The starting design is an 89-residue minibinder whose two helices, joined by a short loop, lie along a largely helical target, a YbgF trimerisation domain-containing protein from Microbulbifer.

Target sequence: MRSLPLLVSLILFSGPLMAHGNHQTSEDLREIKREIVKLRKEVHSLGDVRPATDEVRQLKKEVSRLRKDIRSMQDLILQLQTMVEEQSNQAQPEVVHHPVKERPKWACYMKDMRAGGMHSKGFTRVEAKGKLLETCSERGGVCFENKITCSNE

Starting binder sequence: MSKKDKKAIIKEARKNIKILKGLLSASKKLLKIAQKQLKIAENLAKNLGVDNKDMIKQFKNKIKNFKGEIKSHKSRIKAFKKMIKELKQ

Co-folded model of the target and the binder:
Amino acid sequence: MRSLPLLVSLILFSGPLMAHGNHQTSEDLREIKREIVKLRKEVHSLGDVRPATDEVRQLKKEVSRLRKDIRSMQDLILQLQTMVEEQSNQAQPEVVHHPVKERPKWACYMKDMRAGGMHSKGFTRVEAKGKLLETCSERGGVCFENKITCSNE
Amino acid sequence: MSKKDKKAIIKEARKNIKILKGLLSASKKLLKIAQKQLKIAENLAKNLGVDNKDMIKQFKNKIKNFKGEIKSHKSRIKAFKKMIKELKQ
Repeated sequence: MRSLPLLVSLILFSGPLMAHGNHQTSEDLREIKREIVKLRKEVHSLGDVRPATDEVRQLKKEVSRLRKDIRSMQDLILQLQTMVEEQSNQAQPEVVHHPVKERPKWACYMKDMRAGGMHSKGFTRVEAKGKLLETCSERGGVCFENKITCSNE
Repeated sequence: MSKKDKKAIIKEARKNIKILKGLLSASKKLLKIAQKQLKIAENLAKNLGVDNKDMIKQFKNKIKNFKGEIKSHKSRIKAFKKMIKELKQ
């Protein structure tokens, strides 16, 4: 019964659909979840046969193995659904080069006599500093590197 | 072999065929599901850079296994049907 609460929780977090390529993917996953529940019930019925011979007993072992495969498939479906939902929650198709839960920890700040105050964020100090200098240059600043202050969280 | 013995063997062969037909149907459905899920997982890896190599490997292995199971169940059903036909002569 542990899979039932997980499925409900995932449905609540699904948020409909924003990712255009993932709209059909989300519907496909919901359909697959229904099909596998039906299949689990069908396979369970196969195991209700009372064993009378060694061959029927062996087939019941095969039914049991198939039930394990169904549970494994359900777990993989839930993992896949989580991956799809995390992409949809980003809702930003521009850049997906970083793990969904990671956020840039480095922040850099400077006040330039021409370009004014600016800040940037990056996954490394060098990345954040480089972005800051690029912004400064685009604004026509003087961009003294020794005026940059960086910190991490 | 007595008439009573042949009837018992045929009854057990039919029971095995019924279970095998159920297993065959289930393996075919699982194969289709696994193929759909593999496509989704591969698209996530290719188009969005999601690191799911382990998941892709698991789906590929499941697909291979389901294909083998389908072949096996078909062959075993055929063998039981042949046995029934021979016992009814």

The binder's first helix runs from Glu12, beside target Thr53, to Leu48, beside target Gln87. Its second helix returns along the target from Met83 to Glu55. All structures and outcomes here come from computation, with nothing measured at the bench. Each mutant is made from, and compared with, the best design so far, called the template.

L44E puts a charge late in the first helix, where Leu44 rests against target Val84. Predicted binding is far weaker, and the binder no longer has a reliable placement. A carboxylate probably cannot make up for the water it would shed beside a nonpolar valine.

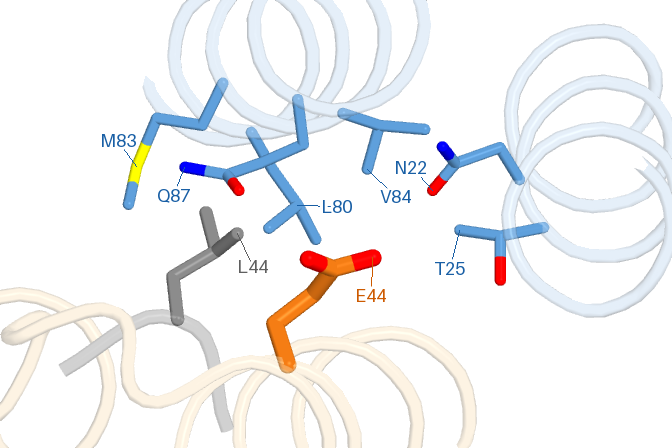
L44E with target Leu80, Met83, Val84 and Gln87, showing the old side chain in gray, the new one in orange and target residues in blue. Only one of the repeated predictions is pictured each time, with dashes for its possible hydrogen bonds; the discussion ignores those that don't recur across predictions.

K29R changes a first-helix lysine that touches target Leu39 and forms a salt bridge with Glu42. The replacement is predicted to be harmless, without a gain, so the template stays. Arg29 keeps those contacts and adds a bridge to target Glu35, but also approaches the positive Lys38, which may cancel the benefit.

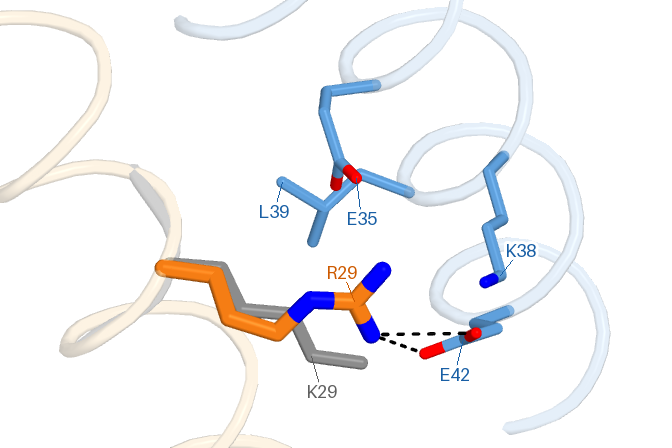
K29R near target Glu35, Lys38, Leu39 and Glu42, with the old binder overlaid on the new pose.

Early in the first helix, Glu12 lies against target Thr53, and E12R reverses its charge. Predicted binding is essentially unchanged, and the mutant is not kept. Arg12 still meets Thr53, while binder Gln37 gains a hydrogen bond to the backbone of target Met73. In this pose, a long side chain of either charge seems to serve.

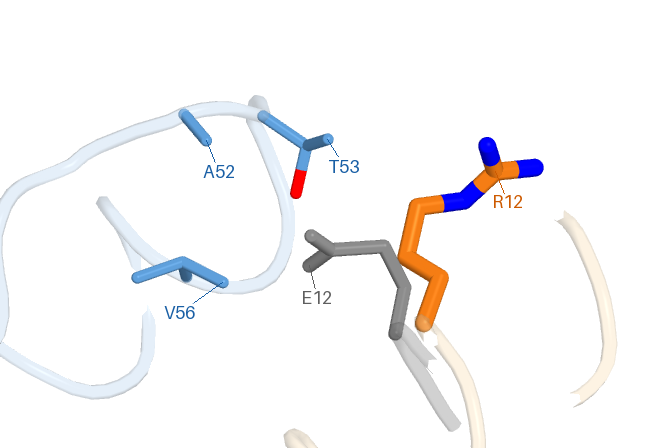
E12R beside target Ala52, Thr53 and Val56.

L23H replaces a first-helix leucine nestled among target Leu46, Glu62 and Val63. This is predicted to be harmful. His23 keeps those neighbors and hydrogen-bonds to the backbone of target Leu59, but binder Asn16, Leu30 and Gln37 lose touch with target Leu59, Ile70 and Ile77, respectively. Fitting a polar ring here may loosen the packing along the helix.

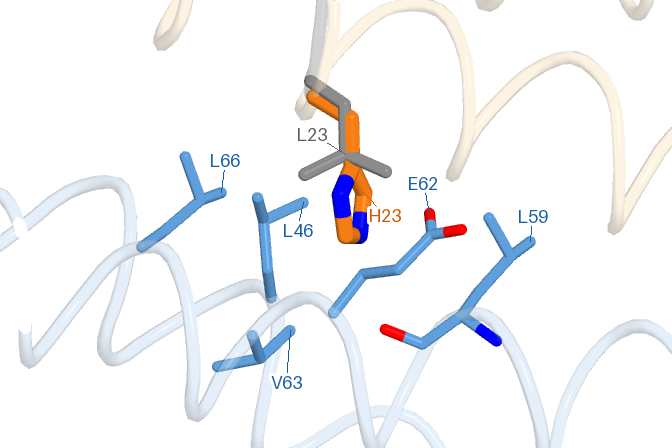
L23H among target Leu46, Leu59, Glu62, Val63 and Leu66.

L23W puts the largest side chain in place of that same leucine, next to target Leu46, Glu62 and Val63. The mutant has much weaker predicted binding. No dependable pose emerges, so its contacts are unknown, but the indole is likely too bulky for the space.

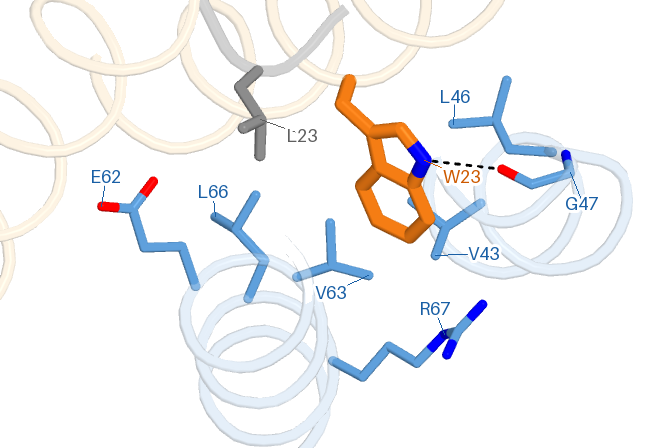
L23W with surrounding target residues, including Val43, Leu46, Val63 and Leu66.

Midway along the first helix, Leu30 contacts target Leu39, Leu66, Ile70 and Met73, and L30Q swaps it for an amide of similar size. The replacement is predicted to be very harmful, leaving the binder's position uncertain. These nonpolar neighbors presumably offer glutamine little to satisfy its hydrogen-bonding groups.

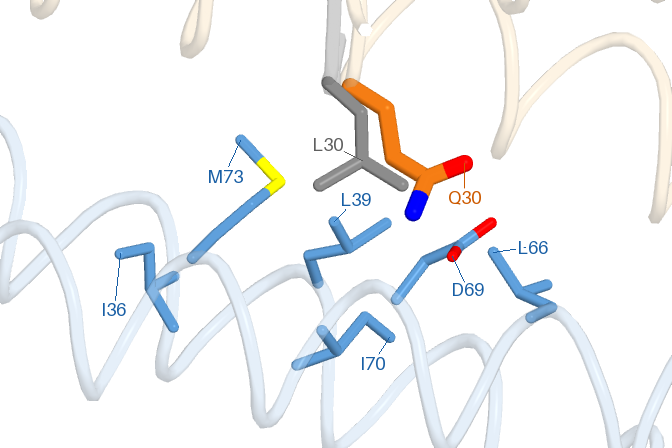
L30Q amid target Leu39, Leu66, Ile70 and Met73.

E12V exchanges the binder glutamate lying on target Thr53 for a short, branched residue. Predicted binding weakens. Val12 only grazes Thr53, and distant binder Leu44 loses its contact with target Val84. Since arginine is tolerated here, shorter reach or valine's poorer fit in a helix is a likelier cause than the missing negative charge.

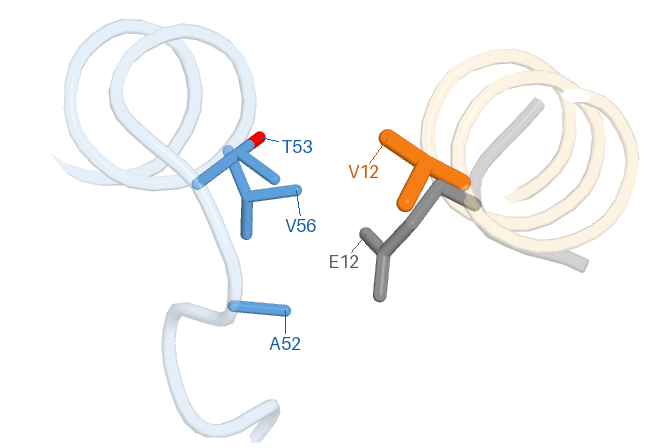
E12V next to target Ala52, Thr53 and Val56.

One turn along, binder Asn16 touches target Leu59, and N16H gives it a ring. The effect is predicted to be harmful. His16 reaches target Glu55 as well as Leu59, but binder Phe80 parts from Glu55 and binder Ile40 from target Thr25. The ring may compete with Phe80 for room.

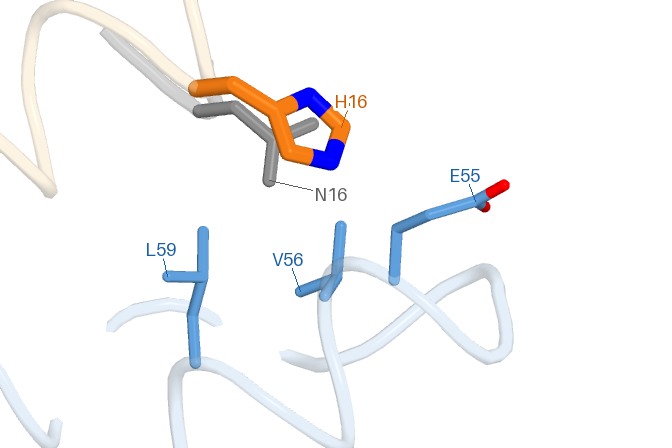
N16H facing target Glu55, Val56 and Leu59.

A34P alters a first-helix alanine that sits against target Met73. Predicted binding is weaker, and the complex cannot be modelled with confidence. Proline lacks the backbone hydrogen-bond donor a helix needs, so it probably distorts the middle of the binding face.

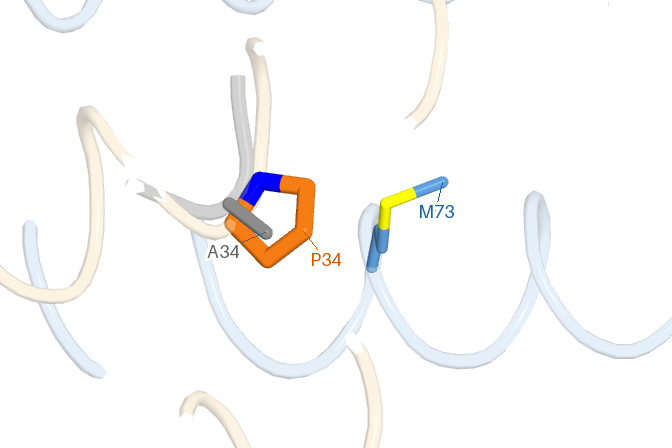
A34P opposite target Met73.

L23Q tries a flexible polar side chain where binder Leu23 meets target Leu46, Glu62 and Val63. It is predicted to be harmful and yields no trustworthy pose. Together with histidine and tryptophan, it suggests that this site prefers a medium-sized nonpolar residue. The starting design is still the template.

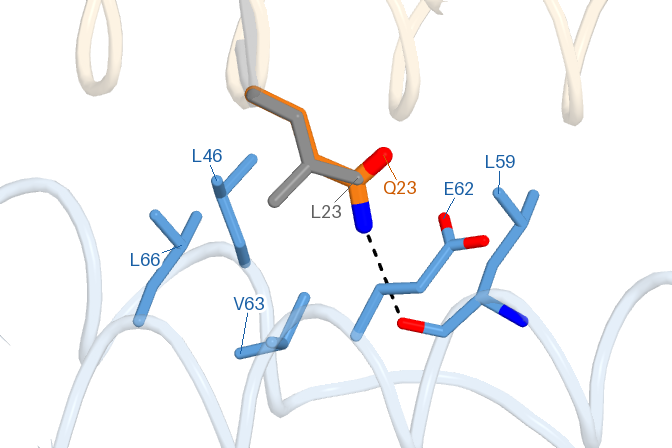
L23Q among target Leu46, Leu59, Glu62, Val63 and Leu66.

In the first helix, Ile33 lies against target Glu35 and Met73, and I33N makes it smaller and polar. Predicted binding is stronger, and this mutant becomes the template. The pose shifts, with Asn33 touching target Leu29 and Met73. Binder Glu12 leaves target Thr53 for a salt bridge with Arg50, binder Ile19 moves from target Val49 to Val43, and binder Asn16 draws away from target Leu59. The gain may owe more to this new seating than to any contact of asparagine itself.

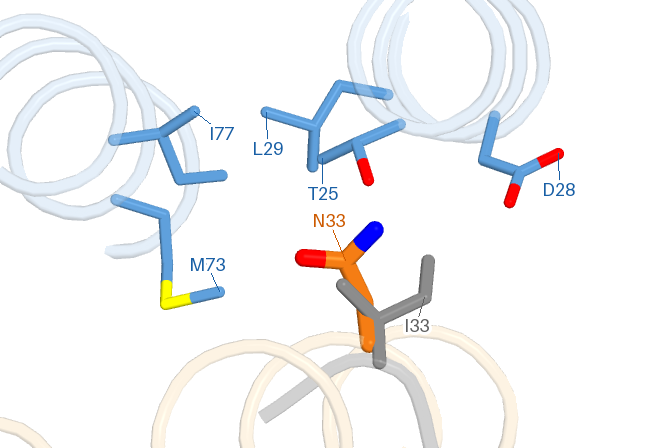
I33N near target Thr25, Asp28, Leu29 and Met73, with the old binder overlaid on the new pose.

N16D adds a negative charge to binder Asn16, which now only brushes target Glu55 and Leu59. The replacement is predicted to be helpful and joins I33N in the template. Asp16 forms a salt bridge with target Arg50, although binder Arg76 loses contact with target Gln58. Unlike histidine, tried in the earlier pose, aspartate keeps asparagine's size while supplying a complementary charge, which likely explains the gain.

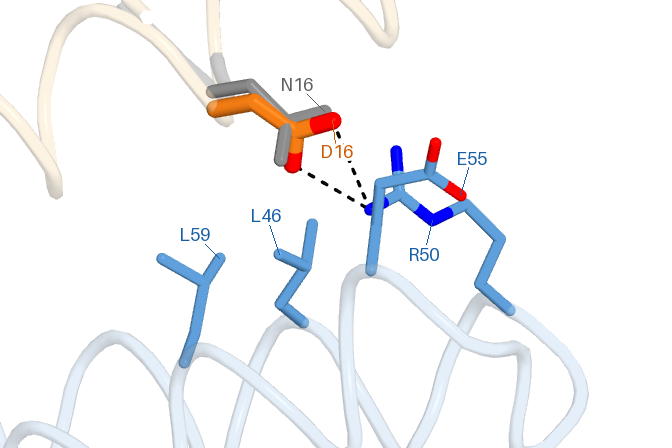
N16D with target Leu46, Arg50, Glu55 and Leu59.

On the second helix, His73 rests on target Glu62, and H73Y enlarges its ring. Predicted binding stays about level, so the template keeps histidine. Tyr73 meets the same glutamate and finds no new partner, suggesting that either ring can do this job.

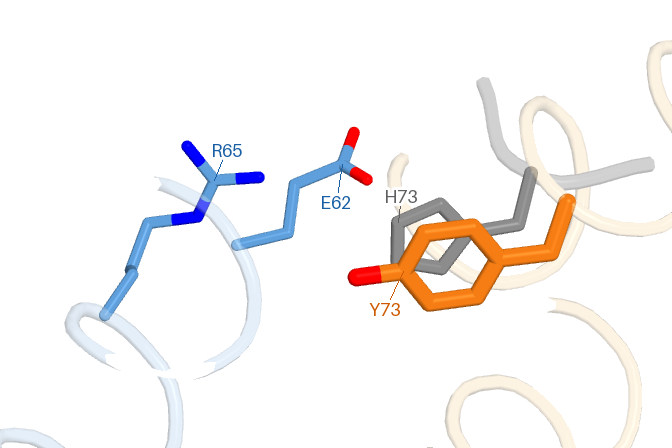
H73Y beside target Glu62 and Arg65.

I19L moves the branch point of first-helix Ile19, which contacts target Glu42, Val43, Leu46 and Leu59. This is predicted to be harmless but is not carried forward. Leu19 retains all of these except Leu46, while binder Lys15 also loses Leu46 and binder Leu23 loses target Leu39. The similar hydrophobic bulk apparently preserves enough of the packing.

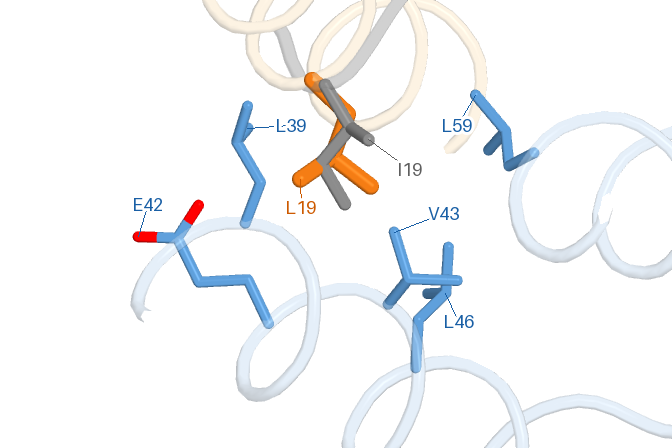
I19L among target Glu42, Val43, Leu46 and Leu59.

The adjacent binder residue, Leu20, touches target Leu59, and L20T makes it shorter and more polar. There is no appreciable change in predicted binding, and the template stands. Thr20 scarcely reaches Leu59, so that contact probably contributes little.

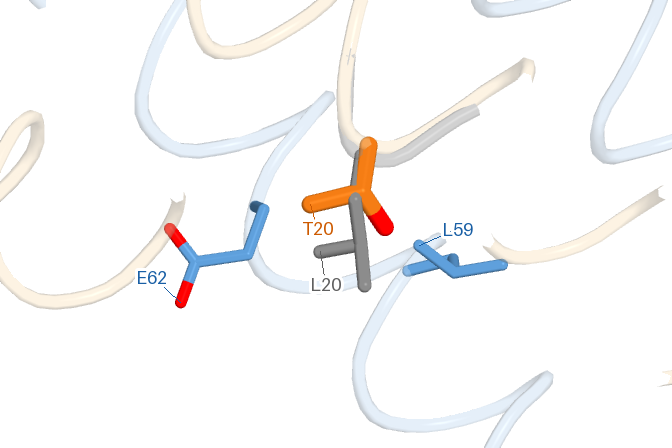
L20T near target Leu59 and Glu62.

Q37N shortens a first-helix glutamine that lies against target Ile77 and Leu80. Predicted binding strengthens, and the replacement is kept. Asn37 holds on to those neighbors and hydrogen-bonds to target Asn22 and Thr25. Nearby, binder Asn33 gains a hydrogen bond to the Thr25 backbone, binder Lys36 meets the same threonine, and binder Ile40 reaches target Gly21. The shorter amide seems to let this stretch of the target settle closer.

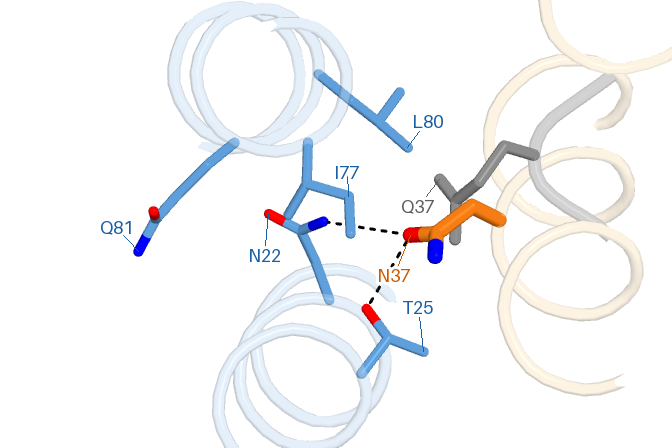
Q37N with target Asn22, Thr25, Ile77 and Leu80.

The best design overall combines I33N, N16D and Q37N. Its predicted binding is far stronger than that of the starting design, and its interface is modelled with confidence.

Final binder sequence: MSKKDKKAIIKEARKDIKILKGLLSASKKLLKNAQKNLKIAENLAKNLGVDNKDMIKQFKNKIKNFKGEIKSHKSRIKAFKKMIKELKQ

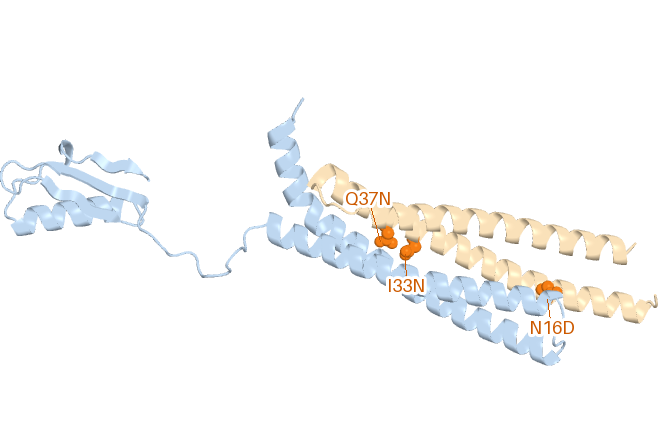
The whole final complex, with the target in pale blue, the binder in pale orange and the side chains changed by N16D, I33N and Q37N as orange spheres.

Against this target, the predictions favor a continuous first helix anchored by medium-sized hydrophobic side chains. In the final pose, binder Leu23 sits among target Leu39, Val63 and Leu66, binder Leu30 meets target Ile32 and Ile70, and binder Leu44 meets target Met18 and Val84. Short polar residues are favored where they find partners: asparagines at binder positions 33 and 37 near target Thr25, and aspartate at 16, which joins Glu12 in pairing with target Arg50.

Binder positions 19, 20, 29 and 73 accept the alternatives tried without a predicted gain. The choices to avoid, all judged on the starting design, are polar or oversized residues at 23, a polar amide at 30, a negative charge at 44, valine at 12, histidine at 16 and proline within the helix at 34.